Shaping a nanobody to a Dendrobium phytocyanin domain

How can one binder suit a surface that mixes greasy rings, charged groups and bare backbone? This site on a Dendrobium phytocyanin domain-containing protein sets aromatic residues among glycines, serines, histidines and acids. Covering nonpolar surface is generally favorable, but polar groups stripped of water need new partners.

Target sequence: MAQQRLWVALLVILLLKSKPTESNHYVVGDNEGWTYGVSSWPKGKVFYHNNVLVCMYEAVFNYQAGFHNVVRVNRHEYETCQPNPNSKTYDSGHDELRLKRGMNYFICSVPGHCHDGGMNISINAL

Starting nanobody (VHH) sequence: QVQLQESGGGLVQAGGSLRLSCAASGNISGINVTGWYRQAPGKERELVAGIFKSGDTHYADSVKGRFTISRDNAKNTVYLQMNSLKPEDTAVYYCAVFKRSRTDSGTWYTYWGQGTQVTVSS

The predicted pose of the binder on its target:
Amino acid sequence: MAQQRLWVALLVILLLKSKPTESNHYVVGDNEGWTYGVSSWPKGKVFYHNNVLVCMYEAVFNYQAGFHNVVRVNRHEYETCQPNPNSKTYDSGHDELRLKRGMNYFICSVPGHCHDGGMNISINAL
Amino acid sequence: QVQLQESGGGLVQAGGSLRLSCAASGNISGINVTGWYRQAPGKERELVAGIFKSGDTHYADSVKGRFTISRDNAKNTVYLQMNSLKPEDTAVYYCAVFKRSRTDSGTWYTYWGQGTQVTVSS
């Protein structure tokens, strides 16, 4: 009796605490997606960081696979459009990347796309 | 304030060739990228080829080796030479230019042409 009630209470507590984390997506470039000149897209927008205990906030990159890619970079790599050779490159055509608190930098590393094509964004996630 | 005039579309037999032209006028200084896009009925618009201010070019895998993008700076015109055409290339072809503002830090402007129909019969 007491042991069964304890297990039932623990199960109910686990079920009540196992709420799905809400997912919020920032679609980079809106309807145009991750494409040339997207660097101006963040202007005037407010972004929040991914906190798995509260809400998941991700940037979503939609593009033609084989034409572009997505690389998370640091500030220097962003400013020079030169990613670290060991950086993970996303190239699926639909990439969802979690936003970290503070500055997040993303580029397309295909030659010319960042430097001349404006395929770089900086996001300050609160 | 960039106006784009597309031309050169039409009906062609499979295996044939067409050359599309995209003539730019108006405030054309500072164009960074010119791209050719296409949209077939019931499909999303896709990028076909692009040419950067530097002269560098890039192509979709589906057209590599068959299509060539080029630019004549004296005429402010970008061309798409389309060879070995296939029925799958049937679409409305659009040119677009991507221009970075010199006065509004980091802002980009996009301008589109009206489109030209390319139909490839088998």

Numbering runs sequentially along each chain rather than by an antibody scheme, and CDR1 to CDR3 are the binder's variable loops. All complexes here are modeled, and the binding outcomes are predicted from them, not measured. Each step makes substitutions in the template, the best binder so far.

Step 1. Would G106N hurt the binder's grip on the target? Prediction: No, binding should hold steady. Gly106 in CDR3 only grazes target Ser39 and Ser40, whereas Asn106 hydrogen-bonds to both through its backbone. These bonds may merely replace bonds to water. The template is unchanged.

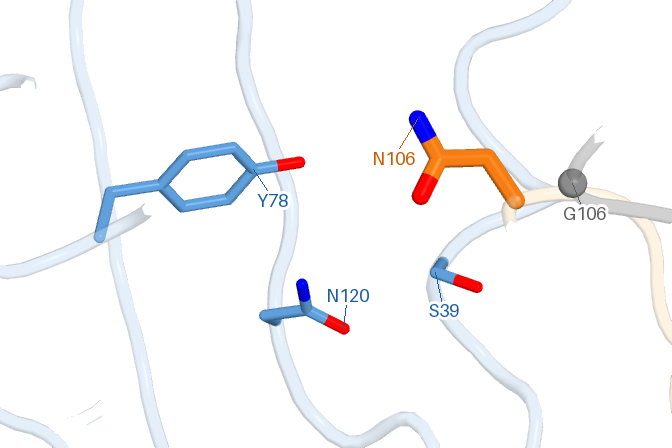
G106N with target Ser39, Tyr78 and Asn120, showing the old side chain in gray, the new in orange and target residues in blue. Each close-up shows one of several predicted models, with close polar atoms joined by dashes; the description keeps to bonds found in a majority of the models.

Step 2. Might the variant with V33R and H58I bind more poorly? Prediction: Yes, far poorer binding is expected. In the template, Val33 in CDR1 rests against target Tyr36, and His58 in CDR2 against target Phe67. The variant cannot be placed reliably. A long, charged arginine may fit badly where valine meets a ring, but either substitution could be responsible, and neither is kept.

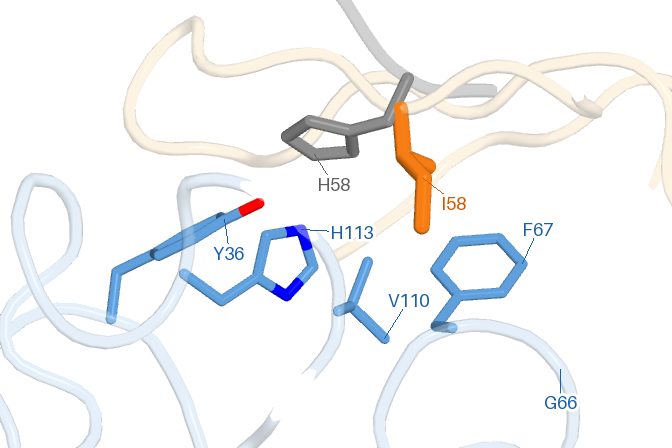
H58I with target Tyr36, Phe67 and His113.

Step 3. Plainly, does T110K help or harm binding? Prediction: It helps greatly. Thr110 in CDR3 has no lasting partner, while the longer, positive lysine forms a salt bridge with target Glu32, the likely source of the gain. Binder Ser54 also gains hydrogen bonds to target Asp116, and framework Leu47 trades contact with target Tyr36 for His68. T110K enters the template.

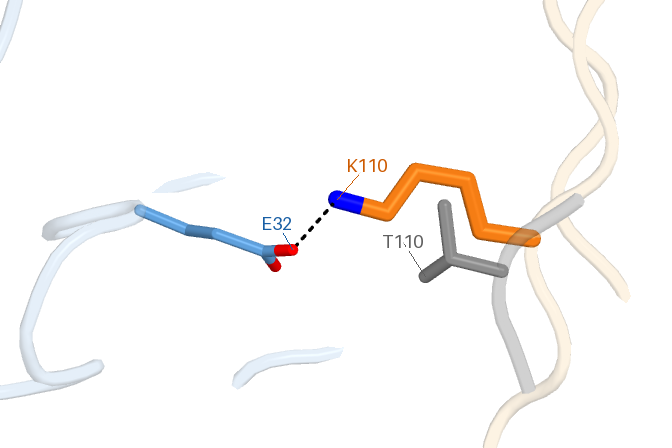
T110K with target Glu32.

Step 4. Is pairing N32S with H58S a gain or a loss for binding? Prediction: Seemingly a gain. Ser32 in CDR1 keeps asparagine's hydrogen bond to the backbone of target Asp116. The template's His58 bonds to the backbone of target Gly66 and Phe67 and touches Phe67, Val110 and His113; Ser58 stays against Phe67 and hydrogen-bonds to His113. Binder Arg100 gains a bond to the backbone of target His115, while binder Gly106 loses one to target Ser40. A small hydroxyl may suit the histidine, though the credit cannot be divided. Both substitutions are kept.

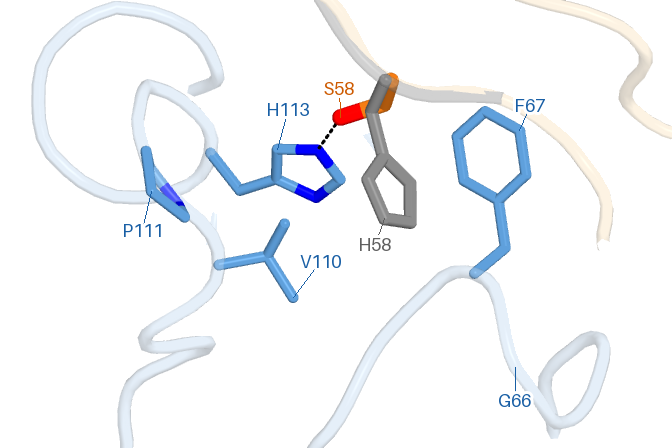
H58S with target Gly66, Phe67, Val110 and His113.

Step 5. What do F52Y, G106N and W108F do to the strength of the complex? Prediction: They strengthen it. Tyr52 in CDR2 retains phenylalanine's contacts with target Tyr36, Gly112, His113 and Asp116, adding hydrogen bonds to Tyr36 and His113. Binder Asn106 settles against target Ser39 and Ser40, bonding through its backbone. Phe108 in CDR3 covers target Gly37 and Gly118 but gives up tryptophan's Gly117 contact and Ser39 bond. Binder Ser32 and Lys53 gain contacts with target Asp116, and Leu47 regains target Tyr36. The improvement belongs to the three substitutions together, and all join the template.

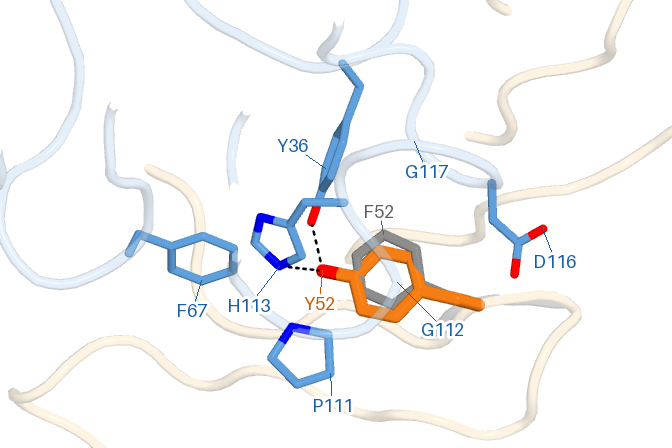
F52Y with target Tyr36, Gly112, His113 and Asp116.

Step 6. Does binding get worse or better with F108L? Prediction: Most likely neither. Leucine covers target Gly37 and Gly117 instead of Gly37 and Gly118, while binder Asn106 loses its packing against target Ser39 and Ser40. This glycine patch apparently accepts a nonpolar side chain without a ring. The template keeps Phe108.

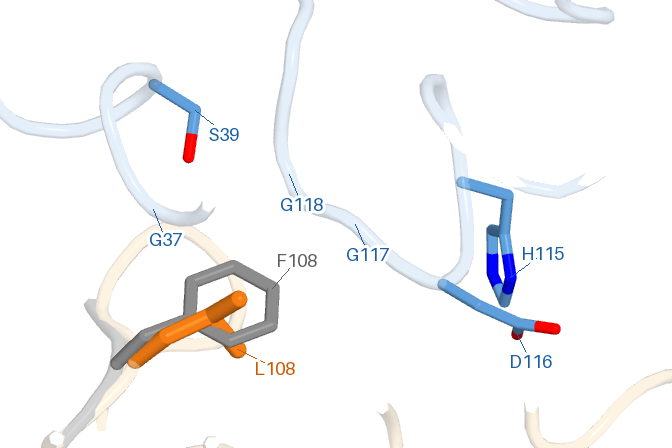
F108L with target Gly37, Gly117 and Gly118.

Step 7. Would Y52M loosen the binder's grip? Prediction: No, binding should stay level. Methionine touches the same target residues as tyrosine, without the hydrogen bonds to Tyr36 and His113. Filling this space therefore seems to matter more than making those bonds. Tyr52 stays in the template.

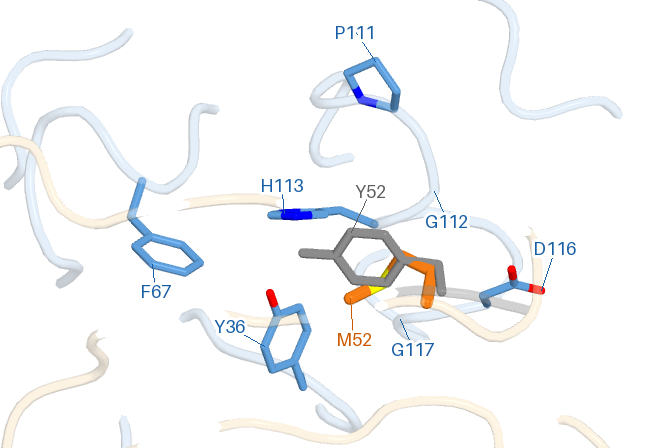
Y52M with target Tyr36, Gly112, His113 and Asp116.

Step 8. Might Y52F with F98Y be expected to bind more poorly? Prediction: No; binding should be similar. Binder Phe52 loses tyrosine's hydrogen bonds but preserves its packing and reaches target Gly117. Tyr98 in CDR3 leans on target Tyr36 as Phe98 does, and its hydroxyl finds no target partner. Neither substitution is adopted.

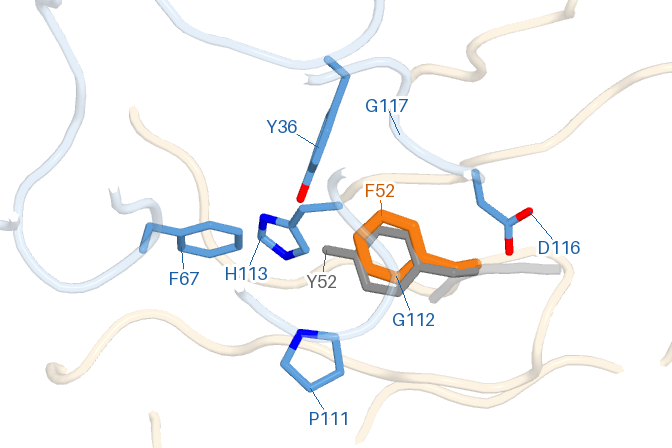
Y52F with target Tyr36, His113 and Gly117.

Step 9. Do V33I and F108Q together help or harm binding? Prediction: They harm it severely. The template's Val33 meets target Tyr36 and its Phe108 covers target Gly37 and Gly118, but the variant has no dependable bound arrangement. Extra bulk at binder position 33 or a polar amide at 108 could be the cause. Both are discarded.

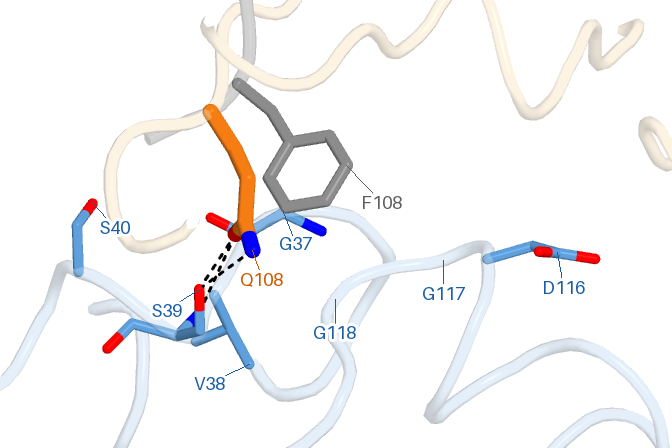
F108Q with target Gly37, Gly117 and Gly118.

Step 10. Do S54H, F98H and F108Y amount to a gain or a loss? Prediction: Seemingly a wash. His54 in CDR2 keeps serine's bonding to target Asp116 and also engages His115. Binder His98 remains against target Tyr36 and bonds to its backbone, while Tyr108 covers the same glycines as phenylalanine. Binder Arg100 loses its bond to target His115, which may offset the additions. The template stands.

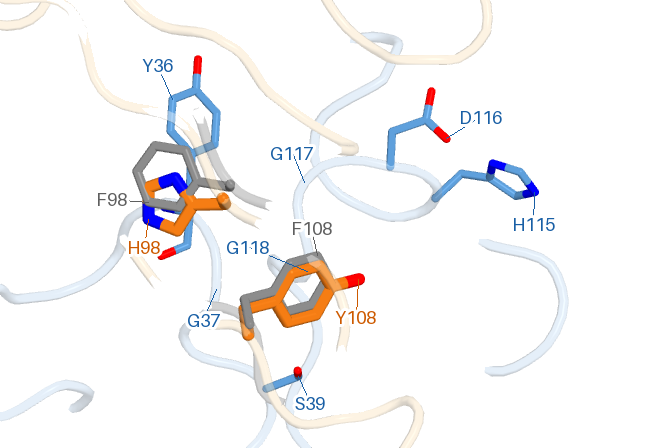
F108Y and F98H with target Tyr36, Gly37 and Gly118.

Step 11. What do Y52F and T107I do to the strength of the complex? Prediction: Nothing notable. Binder Phe52 again preserves the packing without tyrosine's hydrogen bonds. CDR3 position 107 only brushes target Ser39 and Ser40 as either threonine or isoleucine, so the added nonpolar surface probably goes unused. Neither is carried forward.

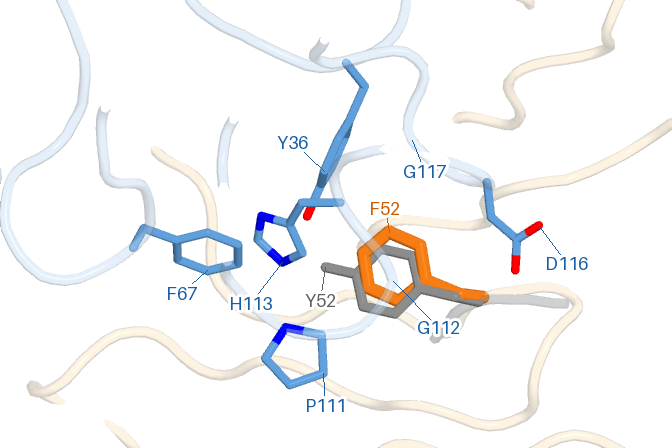
Y52F with target Tyr36, Gly112 and His113.

Step 12. Is binding worse or better with S58M and R100K? Prediction: Much worse, most likely. Binder Met58 lies against target Phe67 and Val110 but loses serine's hydrogen bond to His113, and binder Asp56 parts from target Pro111. Lys100 in CDR3 retains arginine's bond to the backbone of target His115. That casts suspicion on S58M without proving it responsible. Both are dropped.

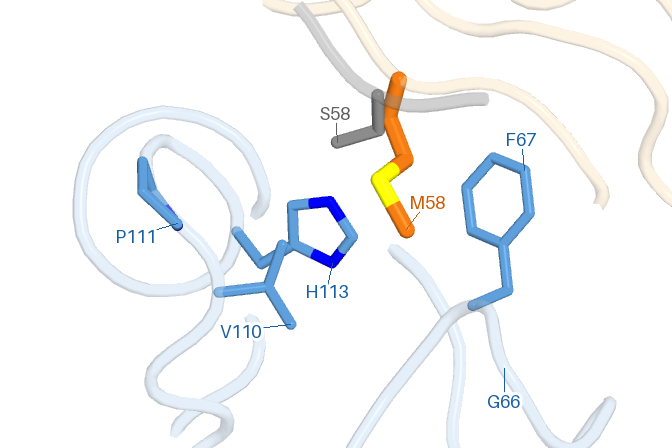
S58M with target Phe67, Val110 and His113.

Step 13. Would G50Y, R100K and K110R hurt the binder's grip? Prediction: Yes, they would weaken it sharply. In the template, Gly50 in CDR2 skims target Tyr36 and Phe67, Arg100 bonds to target His115, and Lys110 pairs with target Glu32. No trustworthy complex emerges for the variant. Since R100K and K110R conserve charge, crowding by the new tyrosine is a plausible but unproven cause. None is kept.

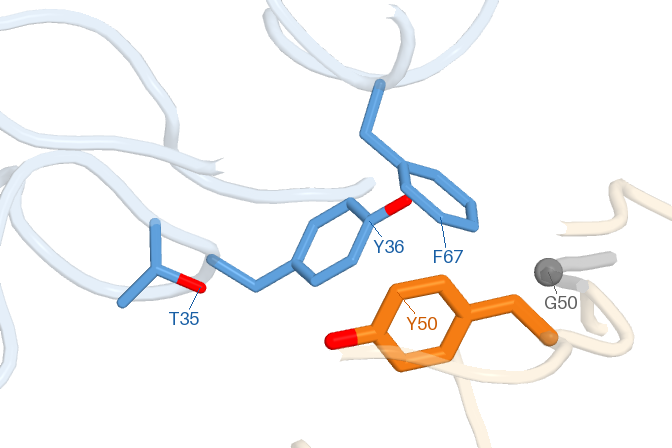
G50Y with target Thr35, Tyr36 and Phe67.

Step 14. Might a variant carrying S32W, Y52W and F108L bind more poorly? Prediction: Yes, much poorer binding is expected. Its position on the target is too uncertain to assign contacts. F108L alone makes little difference, which points toward the tryptophans. Binder Ser32 and Tyr52 both adjoin target Asp116, where two larger side chains may not fit. The template is retained.

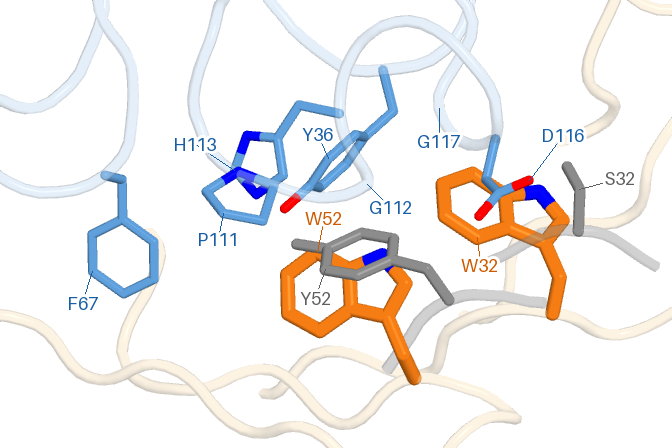
Y52W and S32W with target Tyr36, His113 and Asp116.

Step 15. Put simply, do Y52K, N106E and F108S help or harm binding? Prediction: They harm it greatly. Of tyrosine's target partners, Lys52 keeps only Gly112, and binder Lys53 and Ser54 lose their bonds to target Asp116. Binder Glu106 leaves target Ser40 and bonds to target Tyr78 and Ser122. Binder Ser108 leaves target Gly118 and bonds to Gly37, Ser39 and Ser40. The new polar contacts apparently cannot repay the lost packing and CDR2 bonds. All three substitutions are set aside.

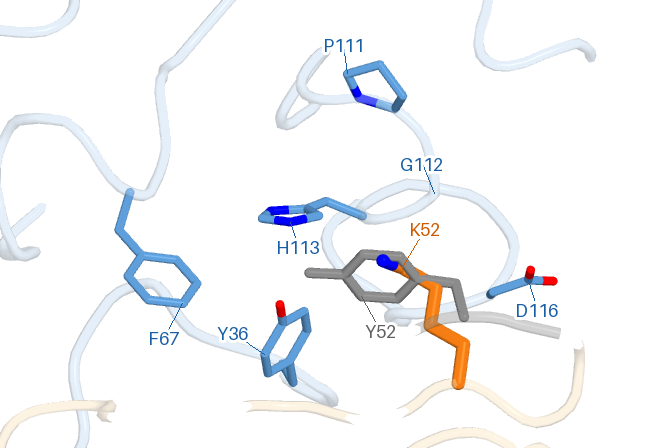
Y52K with target Tyr36, Gly112 and Asp116.

Step 16. Is T107H with F108Q a gain or a loss for binding? Prediction: Seemingly a large loss. Unlike threonine, binder His107 hydrogen-bonds to target Ser40, but neighboring Asn106 loses its packing there and at target Ser39. Binder Gln108 keeps target Gly37 and bonds to the Asp116 backbone while losing Gly118. The result fits a preference for nonpolar cover over the glycines, although T107H may contribute. Neither is adopted.

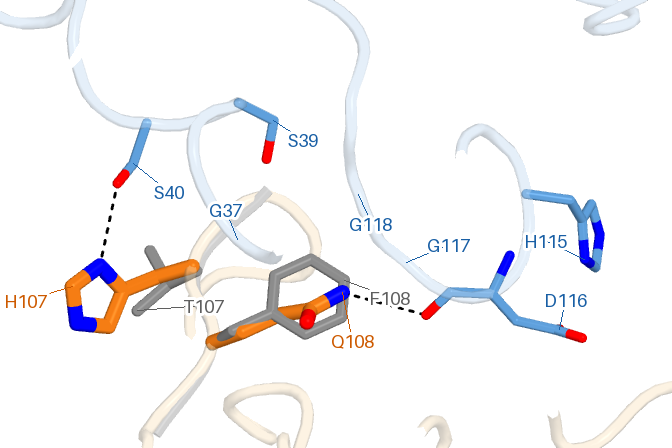
F108Q and T107H with target Gly37, Ser40, Asp116 and Gly118.

Step 17. What do V33I and D56S do to the strength of the complex? Prediction: They weaken it. Binder Ile33 extends beyond valine's partner, target Tyr36, to Asp116 and Gly117, while binder Ser32 loses its packing against that aspartate. Ser56 in CDR2 touches target Pro111 just as Asp56 does. The contacts do not clearly explain the decline, and the template keeps both residues.

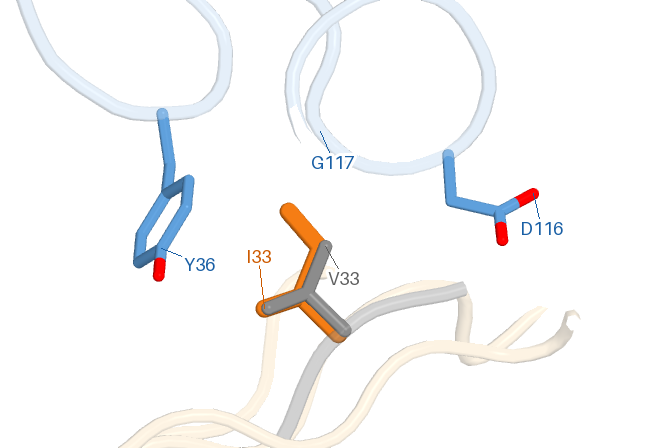
V33I with target Tyr36, Asp116 and Gly117.

Step 18. Does binding get worse or better with Y52M and N106S? Prediction: Most likely neither. Binder Met52 keeps tyrosine's packing without its hydrogen bonds, and Ser106 preserves the bonds to target Ser39 and Ser40, presumably because they use the binder's backbone. Binder Ser32 and Lys53 lose some contact with target Asp116 at no evident cost. The template is unchanged.

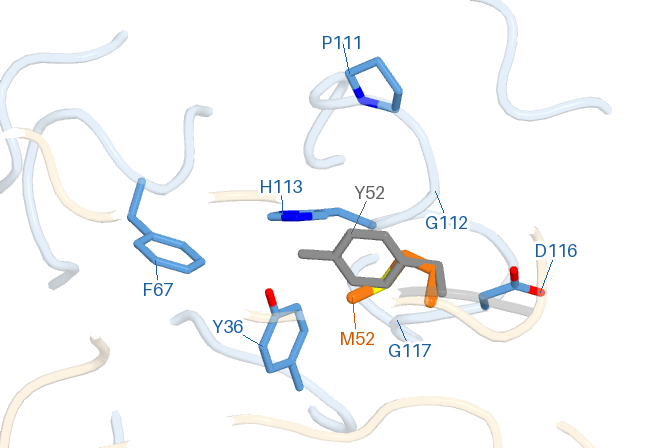
Y52M with target Tyr36, His113 and Asp116.

Which design comes out best? It is the template from step 5, carrying N32S, F52Y, H58S, G106N, W108F and T110K. It is predicted to bind far better than the starting nanobody, and its interface is modeled with confidence.

Final sequence: QVQLQESGGGLVQAGGSLRLSCAASGNISGISVTGWYRQAPGKERELVAGIYKSGDTSYADSVKGRFTISRDNAKNTVYLQMNSLKPEDTAVYYCAVFKRSRTDSNTFYKYWGQGTQVTVSS

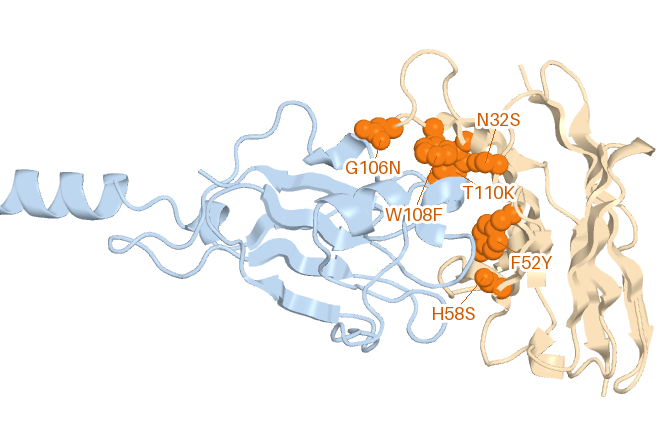
The final complex, with the target in pale blue, the binder in pale orange and side chains that differ from the start as orange spheres.

What does this target want from a binder? The predictions most clearly favor lysine at binder position 110, within reach of target Glu32. They also favor substantial, largely nonpolar side chains at two places: tyrosine, phenylalanine or methionine at 52, against target Tyr36 and His113, and an aromatic residue or leucine at 108, over the target's glycines. Binder Val33, Leu47, Ala60 and Phe98 complete the modeled packing around target Tyr36 and Phe67.

Around that core, the predictions favor serines at binder positions 32 and 58, tested as a pair, which bond to target Asp116 and His113. Binder Lys53, Ser54 and Arg100 add bonds at target His115 and Asp116, while binder position 106 accepts glycine, asparagine or serine.

The predictions argue against glutamine or serine at binder position 108, lysine or tryptophan at 52, isoleucine or methionine at 58, anything larger than valine at 33, and big rings at 32 or 50, though each warning rests on combined substitutions. Above all, they disfavor trading nonpolar packing for extra hydrogen bonds.